Engineer: The target is a DUF3467 domain-containing protein from Sphingomonadaceae: MSADKPHERFSAQATFYLRNLDPEDLQAEAIAVHYQDPPRPSESGGTTISLRFPALIVAHYVAEGGAVAEKVARILNAHWDDE

The starting antibody Fv, numbered sequentially along each chain, is: VH: QVQLQESGPGLVKPSETLSLTCTVSGGSLTDRNYAWGWIRQPPGKGLEWIGSIYAVGSADYNPSLKSRVTISVDTSKNQFSLKMNSMTAADTAVYYCARLHPDLLPDGRYYAELYVDYWGQGTLVTVSS VL: QSALTQPPSVSGAPGQRVAISCTGSSANLGAGAGVHWYQQLPRTAPKLLIYGNSNRPSGVPDRFSGSQSGTSASLVITGLQPEDEADYFCQSLDVYNYAVVFGTGTKVTVL

The two are predicted to dock like this:
Amino acid sequence: MSADKPHERFSAQATFYLRNLDPEDLQAEAIAVHYQDPPRPSESGGTTISLRFPALIVAHYVAEGGAVAEKVARILNAHWDDE
Amino acid sequence: QVQLQESGPGLVKPSETLSLTCTVSGGSLTDRNYAWGWIRQPPGKGLEWIGSIYAVGSADYNPSLKSRVTISVDTSKNQFSLKMNSMTAADTAVYYCARLHPDLLPDGRYYAELYVDYWGQGTLVTVSS
Amino acid sequence: QSALTQPPSVSGAPGQRVAISCTGSSANLGAGAGVHWYQQLPRTAPKLLIYGNSNRPSGVPDRFSGSQSGTSASLVITGLQPEDEADYFCQSLDVYNYAVVFGTGTKVTVL
């Protein structure tokens, strides 16, 4: 993890994940909280980084789904290590 | 061979939104081995990565631009696009679309390298009133 | 803050050797992220020249070679030719920001 910034595991953005799972799904785009693992050591002694994946998709019924996803991401980032 | 062609307006007014499209031929945006991205170059200056999008429809962005940039995909047209809000004169640049090679590890989740193996020809976008 | 540092220019006579340095940080080259190089001829798009520190794509002459150690990398051009006059950019990854980082660029002049 960089000394200047903590790693942000969660972020809100659009995803086409549902369409990739079921091409007949008429949802062309969904708002999601995405997850990205922190960097990890590789077997060659370097560092590998993760792709960013949709983890939590906001249902279309939720008003202001983008704002909800952003707030959820902030809460998860602030508390992920509070176990 | 993969070819990338930028299209969009060459002139944008300050505070307006830039919208560019990249049409891909000779390859598919759904190929999980590649990422697709945008890079810009102000006249007479260096290269700046804007962001990249992956086959899963998820993107990473340059932290300095993230708040005003969106990259999206239209797989039916084999096109990906850039929207950049709140344009200023400092955003005047040649904009390139690109195919990037992440060299994914066998798990399909992690990579250690990301480099550009094909560039579009570039399109000049001027921000002027 | 993660731009890779390159000299603004280097020059050489035809047939000579020139080297272009690329210096990064612990967030990129120091984390073992690979270094890639691009050649940009005047008024054209960049072209991949070297990837993964030292690999040449098909069609790139063997007079171009790359290396990386610690937080630094180098592109070497031997047998300098007039057509090598171009801008050269290094590139790596900032592994903590998940971001592509380019070098500041070097103009190679053939005297």

Analyst: None of these binders has been made or tested; structures and binding effects alike are predictions.

Engineer: Would heavy D60F tighten or loosen the grip on the target?

Analyst: Loosen it sharply, in the prediction. Heavy D60, in CDR-H2, forms a salt bridge with target R52. Phenylalanine cannot supply that charge, which may be why no reliable pose emerges.

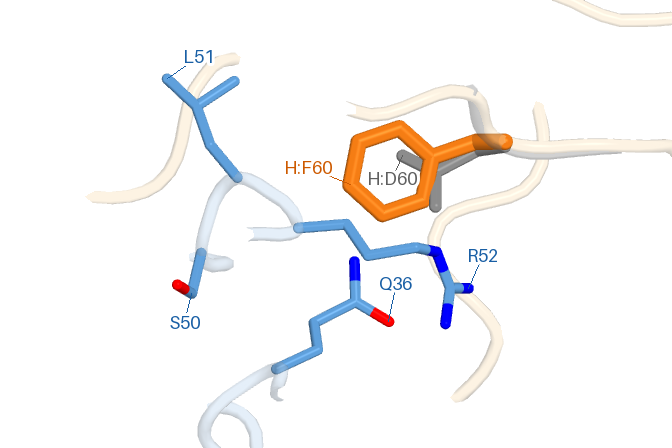
Heavy D60F overlaid on the earlier pose, old side chain gray and new orange, with target Q36, S50, L51 and R52 blue. These views use one predicted model apiece and draw its polar contacts as dashes; the text counts only contacts that most of the models share.

Engineer: Would heavy R109G bind weaker than the working design, or stronger?

Analyst: Weaker, the predictions say. In CDR-H3, heavy R109 pairs backbones with target L51 and rests against target F53. Glycine loses both contacts, perhaps through flexibility as well as its missing side chain, and heavy Y110 loses its hydrogen bond to target D37.

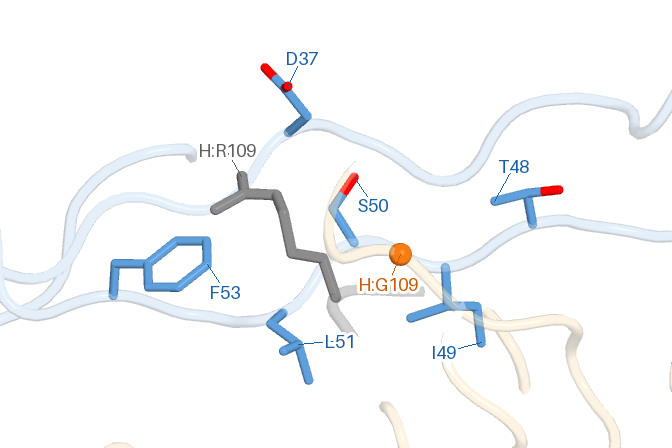
Heavy R109G, with target D37, L51 and F53.

Engineer: Does light L93I improve binding?

Analyst: No, predicted binding is on a par, so leucine stays. This CDR-L3 residue goes from grazing target I49 to packing against it, but the closer fit brings no evident benefit.

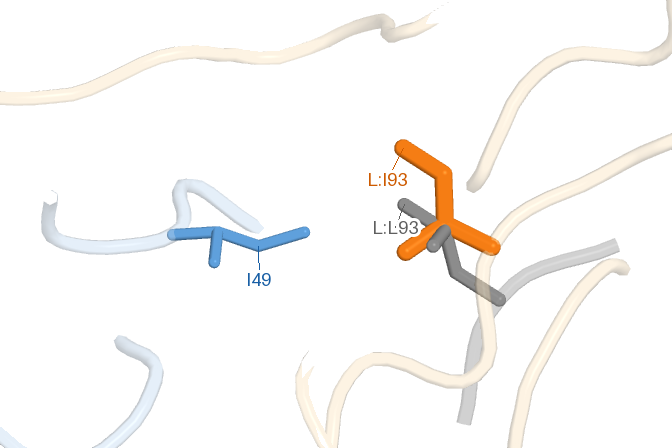
Light L93I beside target I49.

Engineer: Would heavy V56F tighten or loosen the grip?

Analyst: Tighten it, as modelled, and this becomes the working design. Valine in CDR-H2 only brushes the target. Phenylalanine lies against target L51, R52, F53 and P54, and its backbone hydrogen-bonds to target N20. The ring plausibly covers a largely nonpolar patch that valine cannot span. Meanwhile, heavy S58 shifts its hydrogen bond from target R52 to T15.

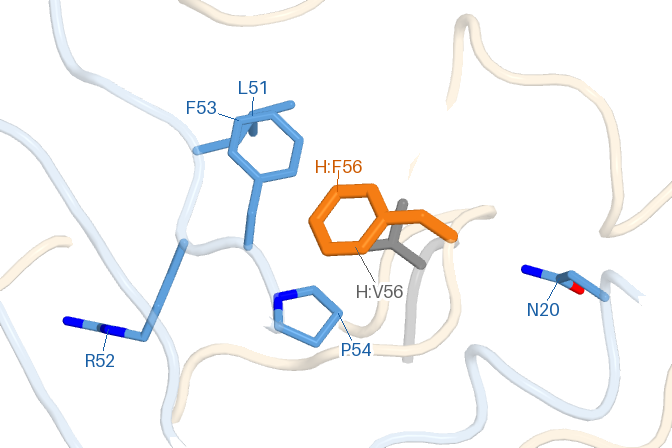
Heavy V56F, with target N20 and L51 through P54.

Engineer: Would heavy L104R + heavy R109K + light Y98L bind weaker or stronger?

Analyst: Weaker, by prediction, and the pose shifts. Heavy R104 gives up leucine's nonpolar contact with target L51, and heavy K109 loses target L51 and F53. Light residue 98 trades target H7, Q36, P39 and I49 for L51 and R52. No single substitution can take the blame.

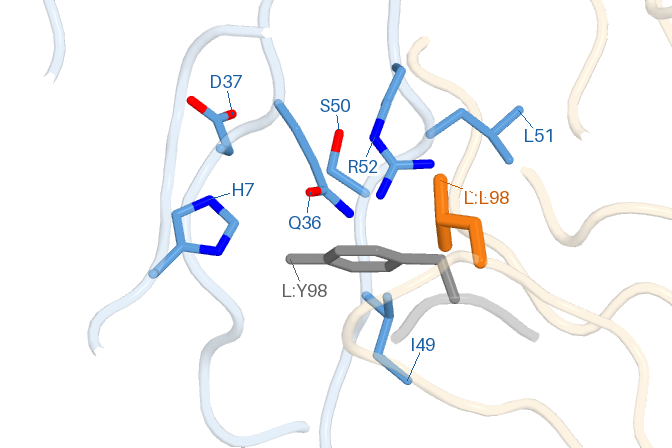
Light Y98L from this mutant, with target H7, Q36, L51 and R52.

Engineer: Does heavy D60E + light L93T + light Y98R improve on the working design?

Analyst: No, computed binding declines steeply. The original residues hold target R52, I49 and H7, among others; the mutant has no dependable pose. Glutamate keeps the negative charge, but its extra length cannot be judged apart from the light substitutions.

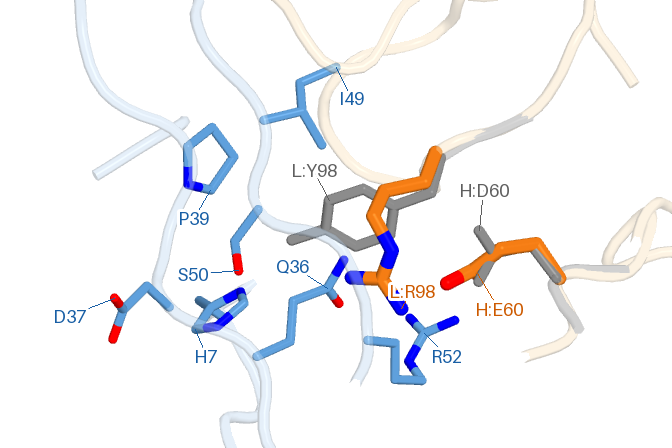
Light Y98R and heavy D60E overlaid on the earlier pose, with target H7, I49 and R52.

Engineer: What does heavy D60Y + heavy R109H + light Y98F do to the grip?

Analyst: It is predicted to loosen it greatly. There is no trustworthy pose to read contacts from. Losing the charge opposite target R52 would echo heavy D60F, though the other substitutions may contribute.

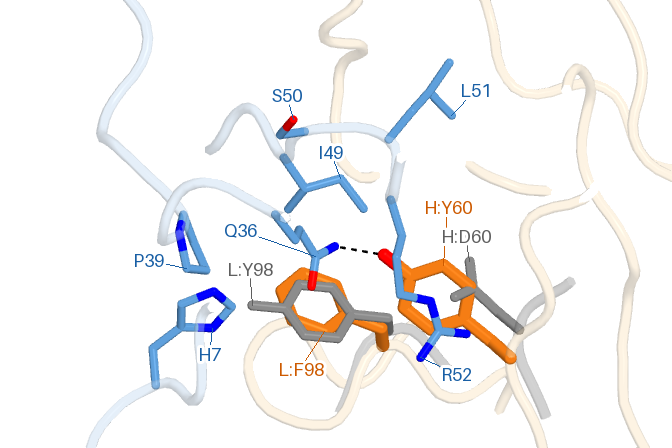
Light Y98F and heavy D60Y, with target H7, P39 and R52.

Engineer: Weaker or stronger with heavy A59L + light A31G + light L93Q?

Analyst: Much weaker, as computed. Heavy L59 touches target A14 but loses the backbone hydrogen bond to target Q13. Light G31 keeps only part of the bonding to target T47, and polar light Q93 withdraws from nonpolar target I49. New bonds elsewhere apparently fail to compensate.

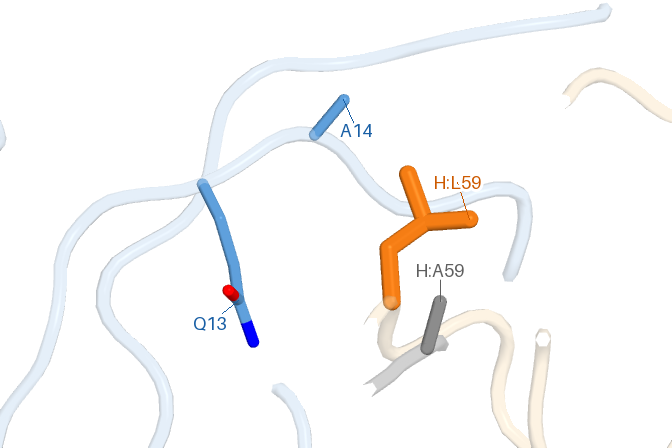
Heavy A59L, with target Q13 and A14.

Engineer: Is binding improved by light A27M?

Analyst: No, it is expected to be about equal, so alanine stays. Neither residue at this CDR-L1 position steadily contacts the target. Light A31 loses its backbone pairing with target T47, at no apparent cost.

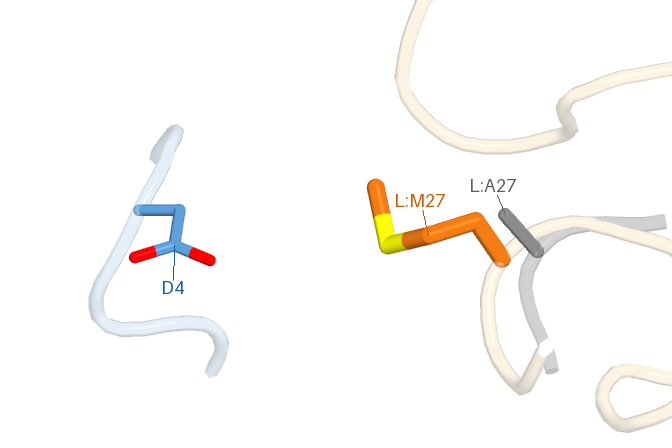
Light A27M, with target D4.

Engineer: Would heavy G108A tighten or loosen the hold?

Analyst: Loosen it, the modelling says. Both residues merely skim target L51 and F53, so local contacts don't explain it. Heavy F56 loses its bond to target N20, and glycine may permit a CDR-H3 bend that alanine resists.

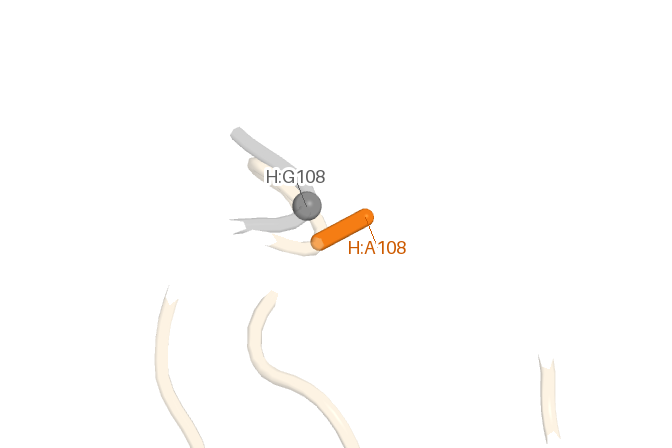
Heavy G108A, with no target residue near enough to draw.

Engineer: Would light Y98L alone bind weaker or stronger?

Analyst: Probably neither; predicted binding is roughly equal, and tyrosine stays. It hydrogen-bonds to target H7 and lies against Q36, P39 and I49, whereas leucine makes only glancing contacts. Those interactions look dispensable, suggesting that the earlier mutant containing light Y98L suffers from its heavy substitutions or from the combination.

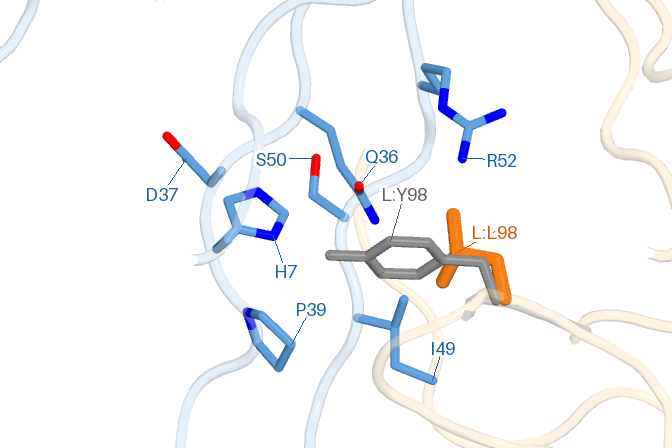
Light Y98L, with target H7, Q36, P39 and I49.

Engineer: Does light L93F improve binding?

Analyst: No, predicted binding falls a long way, with no credible pose. Leucine sits against target I49 in the working design. Since isoleucine is tolerated in the starting design, the ring may simply be too bulky.

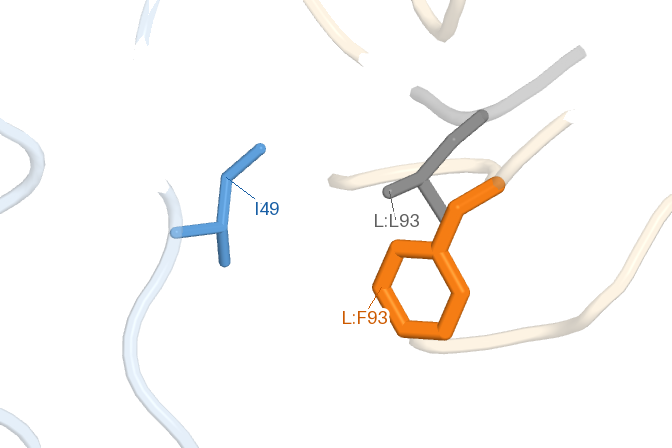
Light L93F beside target I49.

Engineer: Would heavy Y54R + heavy Y111R + light V95H tighten or loosen the grip?

Analyst: Loosen it severely, by prediction, leaving no settled pose. Together the original residues cover target T47, I49 and L51. Charged or polar replacements probably suit that mostly hydrophobic stretch poorly, though their effects are not separated.

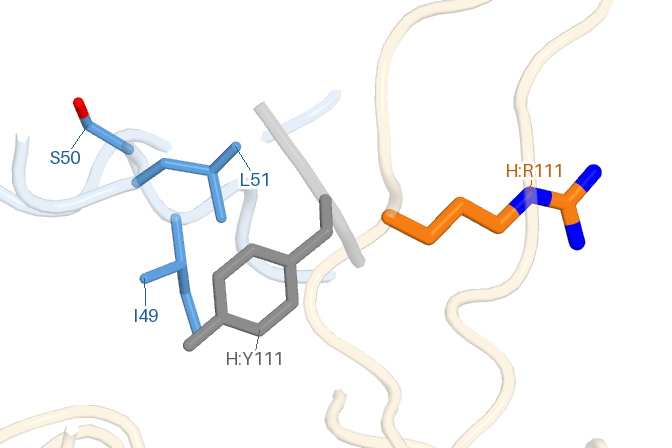
Heavy Y111R overlaid on the earlier pose, with target I49, S50 and L51.

Engineer: Would heavy S58N bind weaker or stronger?

Analyst: Far weaker, as modelled. Serine hydrogen-bonds to target T15 and H34; asparagine instead engages target R52 and its backbone. Heavy A55 and F56 lose their bonds to target N20, and heavy F56 leaves target L51, suggesting that the larger residue displaces CDR-H2.

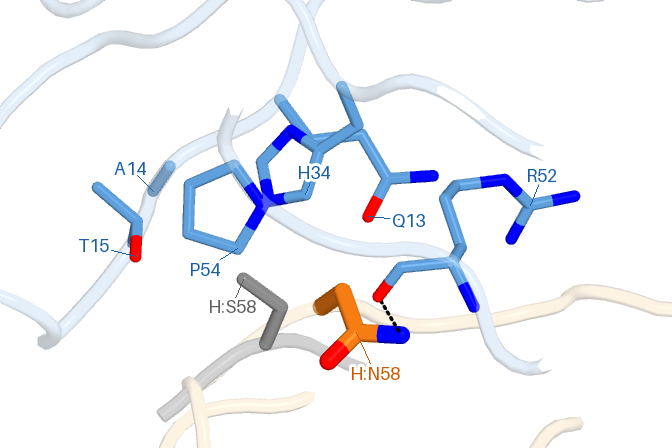
Heavy S58N, with target T15, H34 and R52.

Engineer: Does heavy Y54V improve on the working design?

Analyst: No, expected binding drops sharply. Valine still contacts target L51, as tyrosine does, but heavy F56 loses target N20, L51 and R52. The tyrosine ring may therefore help seat the nearby phenylalanine.

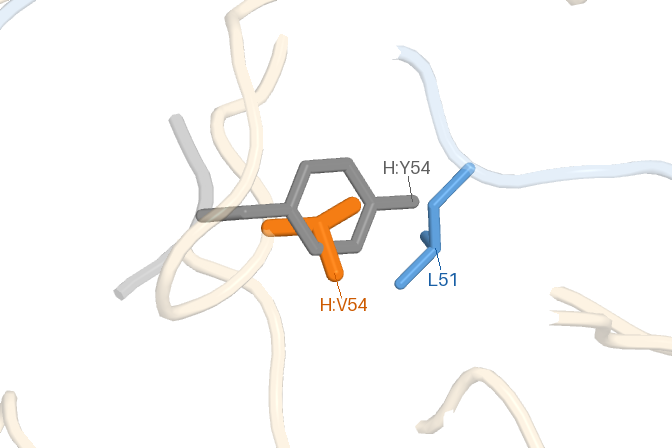
Heavy Y54V beside target L51.

Engineer: Would heavy A112R + heavy V116I + light Y98I tighten or loosen the grip?

Analyst: Tighten it, the predictions say, and all three enter the working design. Heavy A112, in CDR-H3, scarcely reaches target T47. Arginine, long and polar-tipped, lies along target T47 and T48 and hydrogen-bonds to S42. Heavy residue 116 has no steady contact before or after, and light I98 trades tyrosine's interactions for faint ones. Arginine is a plausible contributor, but no mutant isolates it.

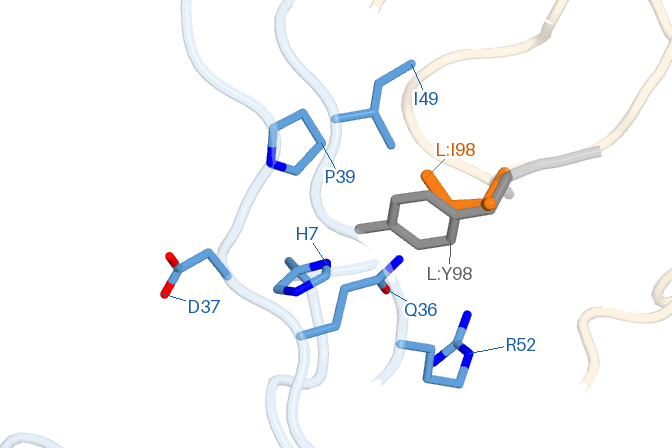
Light Y98I from this mutant, with target H7, Q36, I49 and R52.

Engineer: Would heavy G57M bind weaker or stronger?

Analyst: Weaker, as computed. Glycine pairs backbones with target F16. Methionine loses that bond, and heavy F56 comes away from target L51, R52 and P54. This part of CDR-H2 seems to lack room for a long side chain.

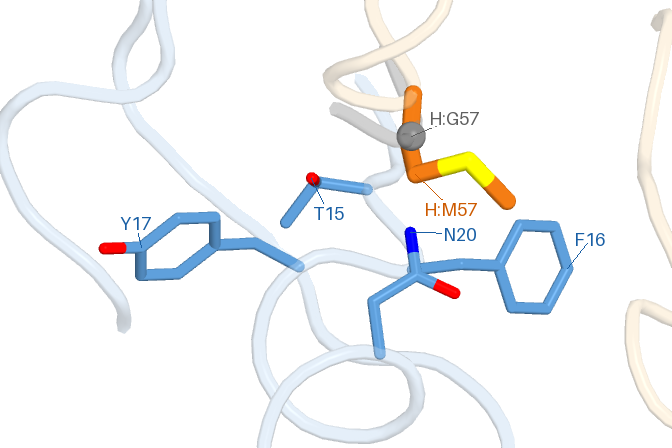
Heavy G57M, with target T15, F16, Y17 and N20.

Engineer: Which design is best overall?

Analyst: The one carrying heavy V56F + heavy A112R + heavy V116I + light Y98I. It is predicted to bind far better than the start, with moderate confidence in its modelled interface.

Its sequence is: VH: QVQLQESGPGLVKPSETLSLTCTVSGGSLTDRNYAWGWIRQPPGKGLEWIGSIYAFGSADYNPSLKSRVTISVDTSKNQFSLKMNSMTAADTAVYYCARLHPDLLPDGRYYRELYIDYWGQGTLVTVSS VL: QSALTQPPSVSGAPGQRVAISCTGSSANLGAGAGVHWYQQLPRTAPKLLIYGNSNRPSGVPDRFSGSQSGTSASLVITGLQPEDEADYFCQSLDVYNIAVVFGTGTKVTVL

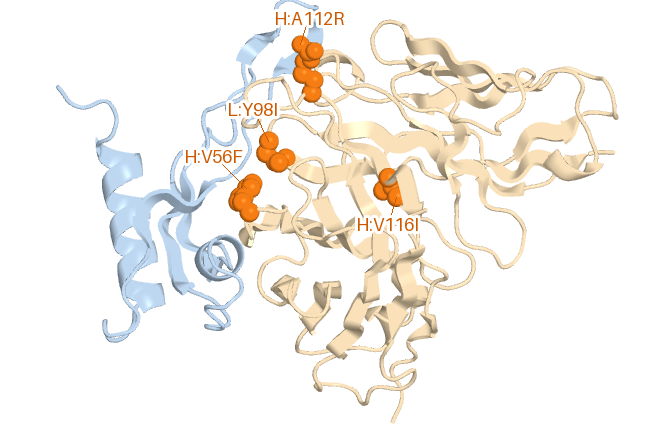
The whole final complex, target pale blue and binder pale orange, with side chains that differ from the start as orange spheres.

Engineer: What does this target want from a binder?

Analyst: The predictions favor backbone pairing and hydrophobic cover along target T47 through P54. Heavy R109, heavy Y111 and light A31 supply the backbone bonds. The cover comes from aromatics at heavy 54, 56, 110 and 111 and aliphatic residues at heavy 104, light 93 and light 95.

Around that core, they favor aspartate at heavy 60 opposite target R52, a small hydroxyl at heavy 58, and glycine at heavy 57 and 108. Arginine at heavy 112 is favored as part of its combination, while light 98 can do without its ring. They disfavor removing the heavy 60 charge, stripping the heavy 109 side chain, shrinking heavy 54, crowding light 93 or the small loop residues, and probably placing charges against target I49 and L51.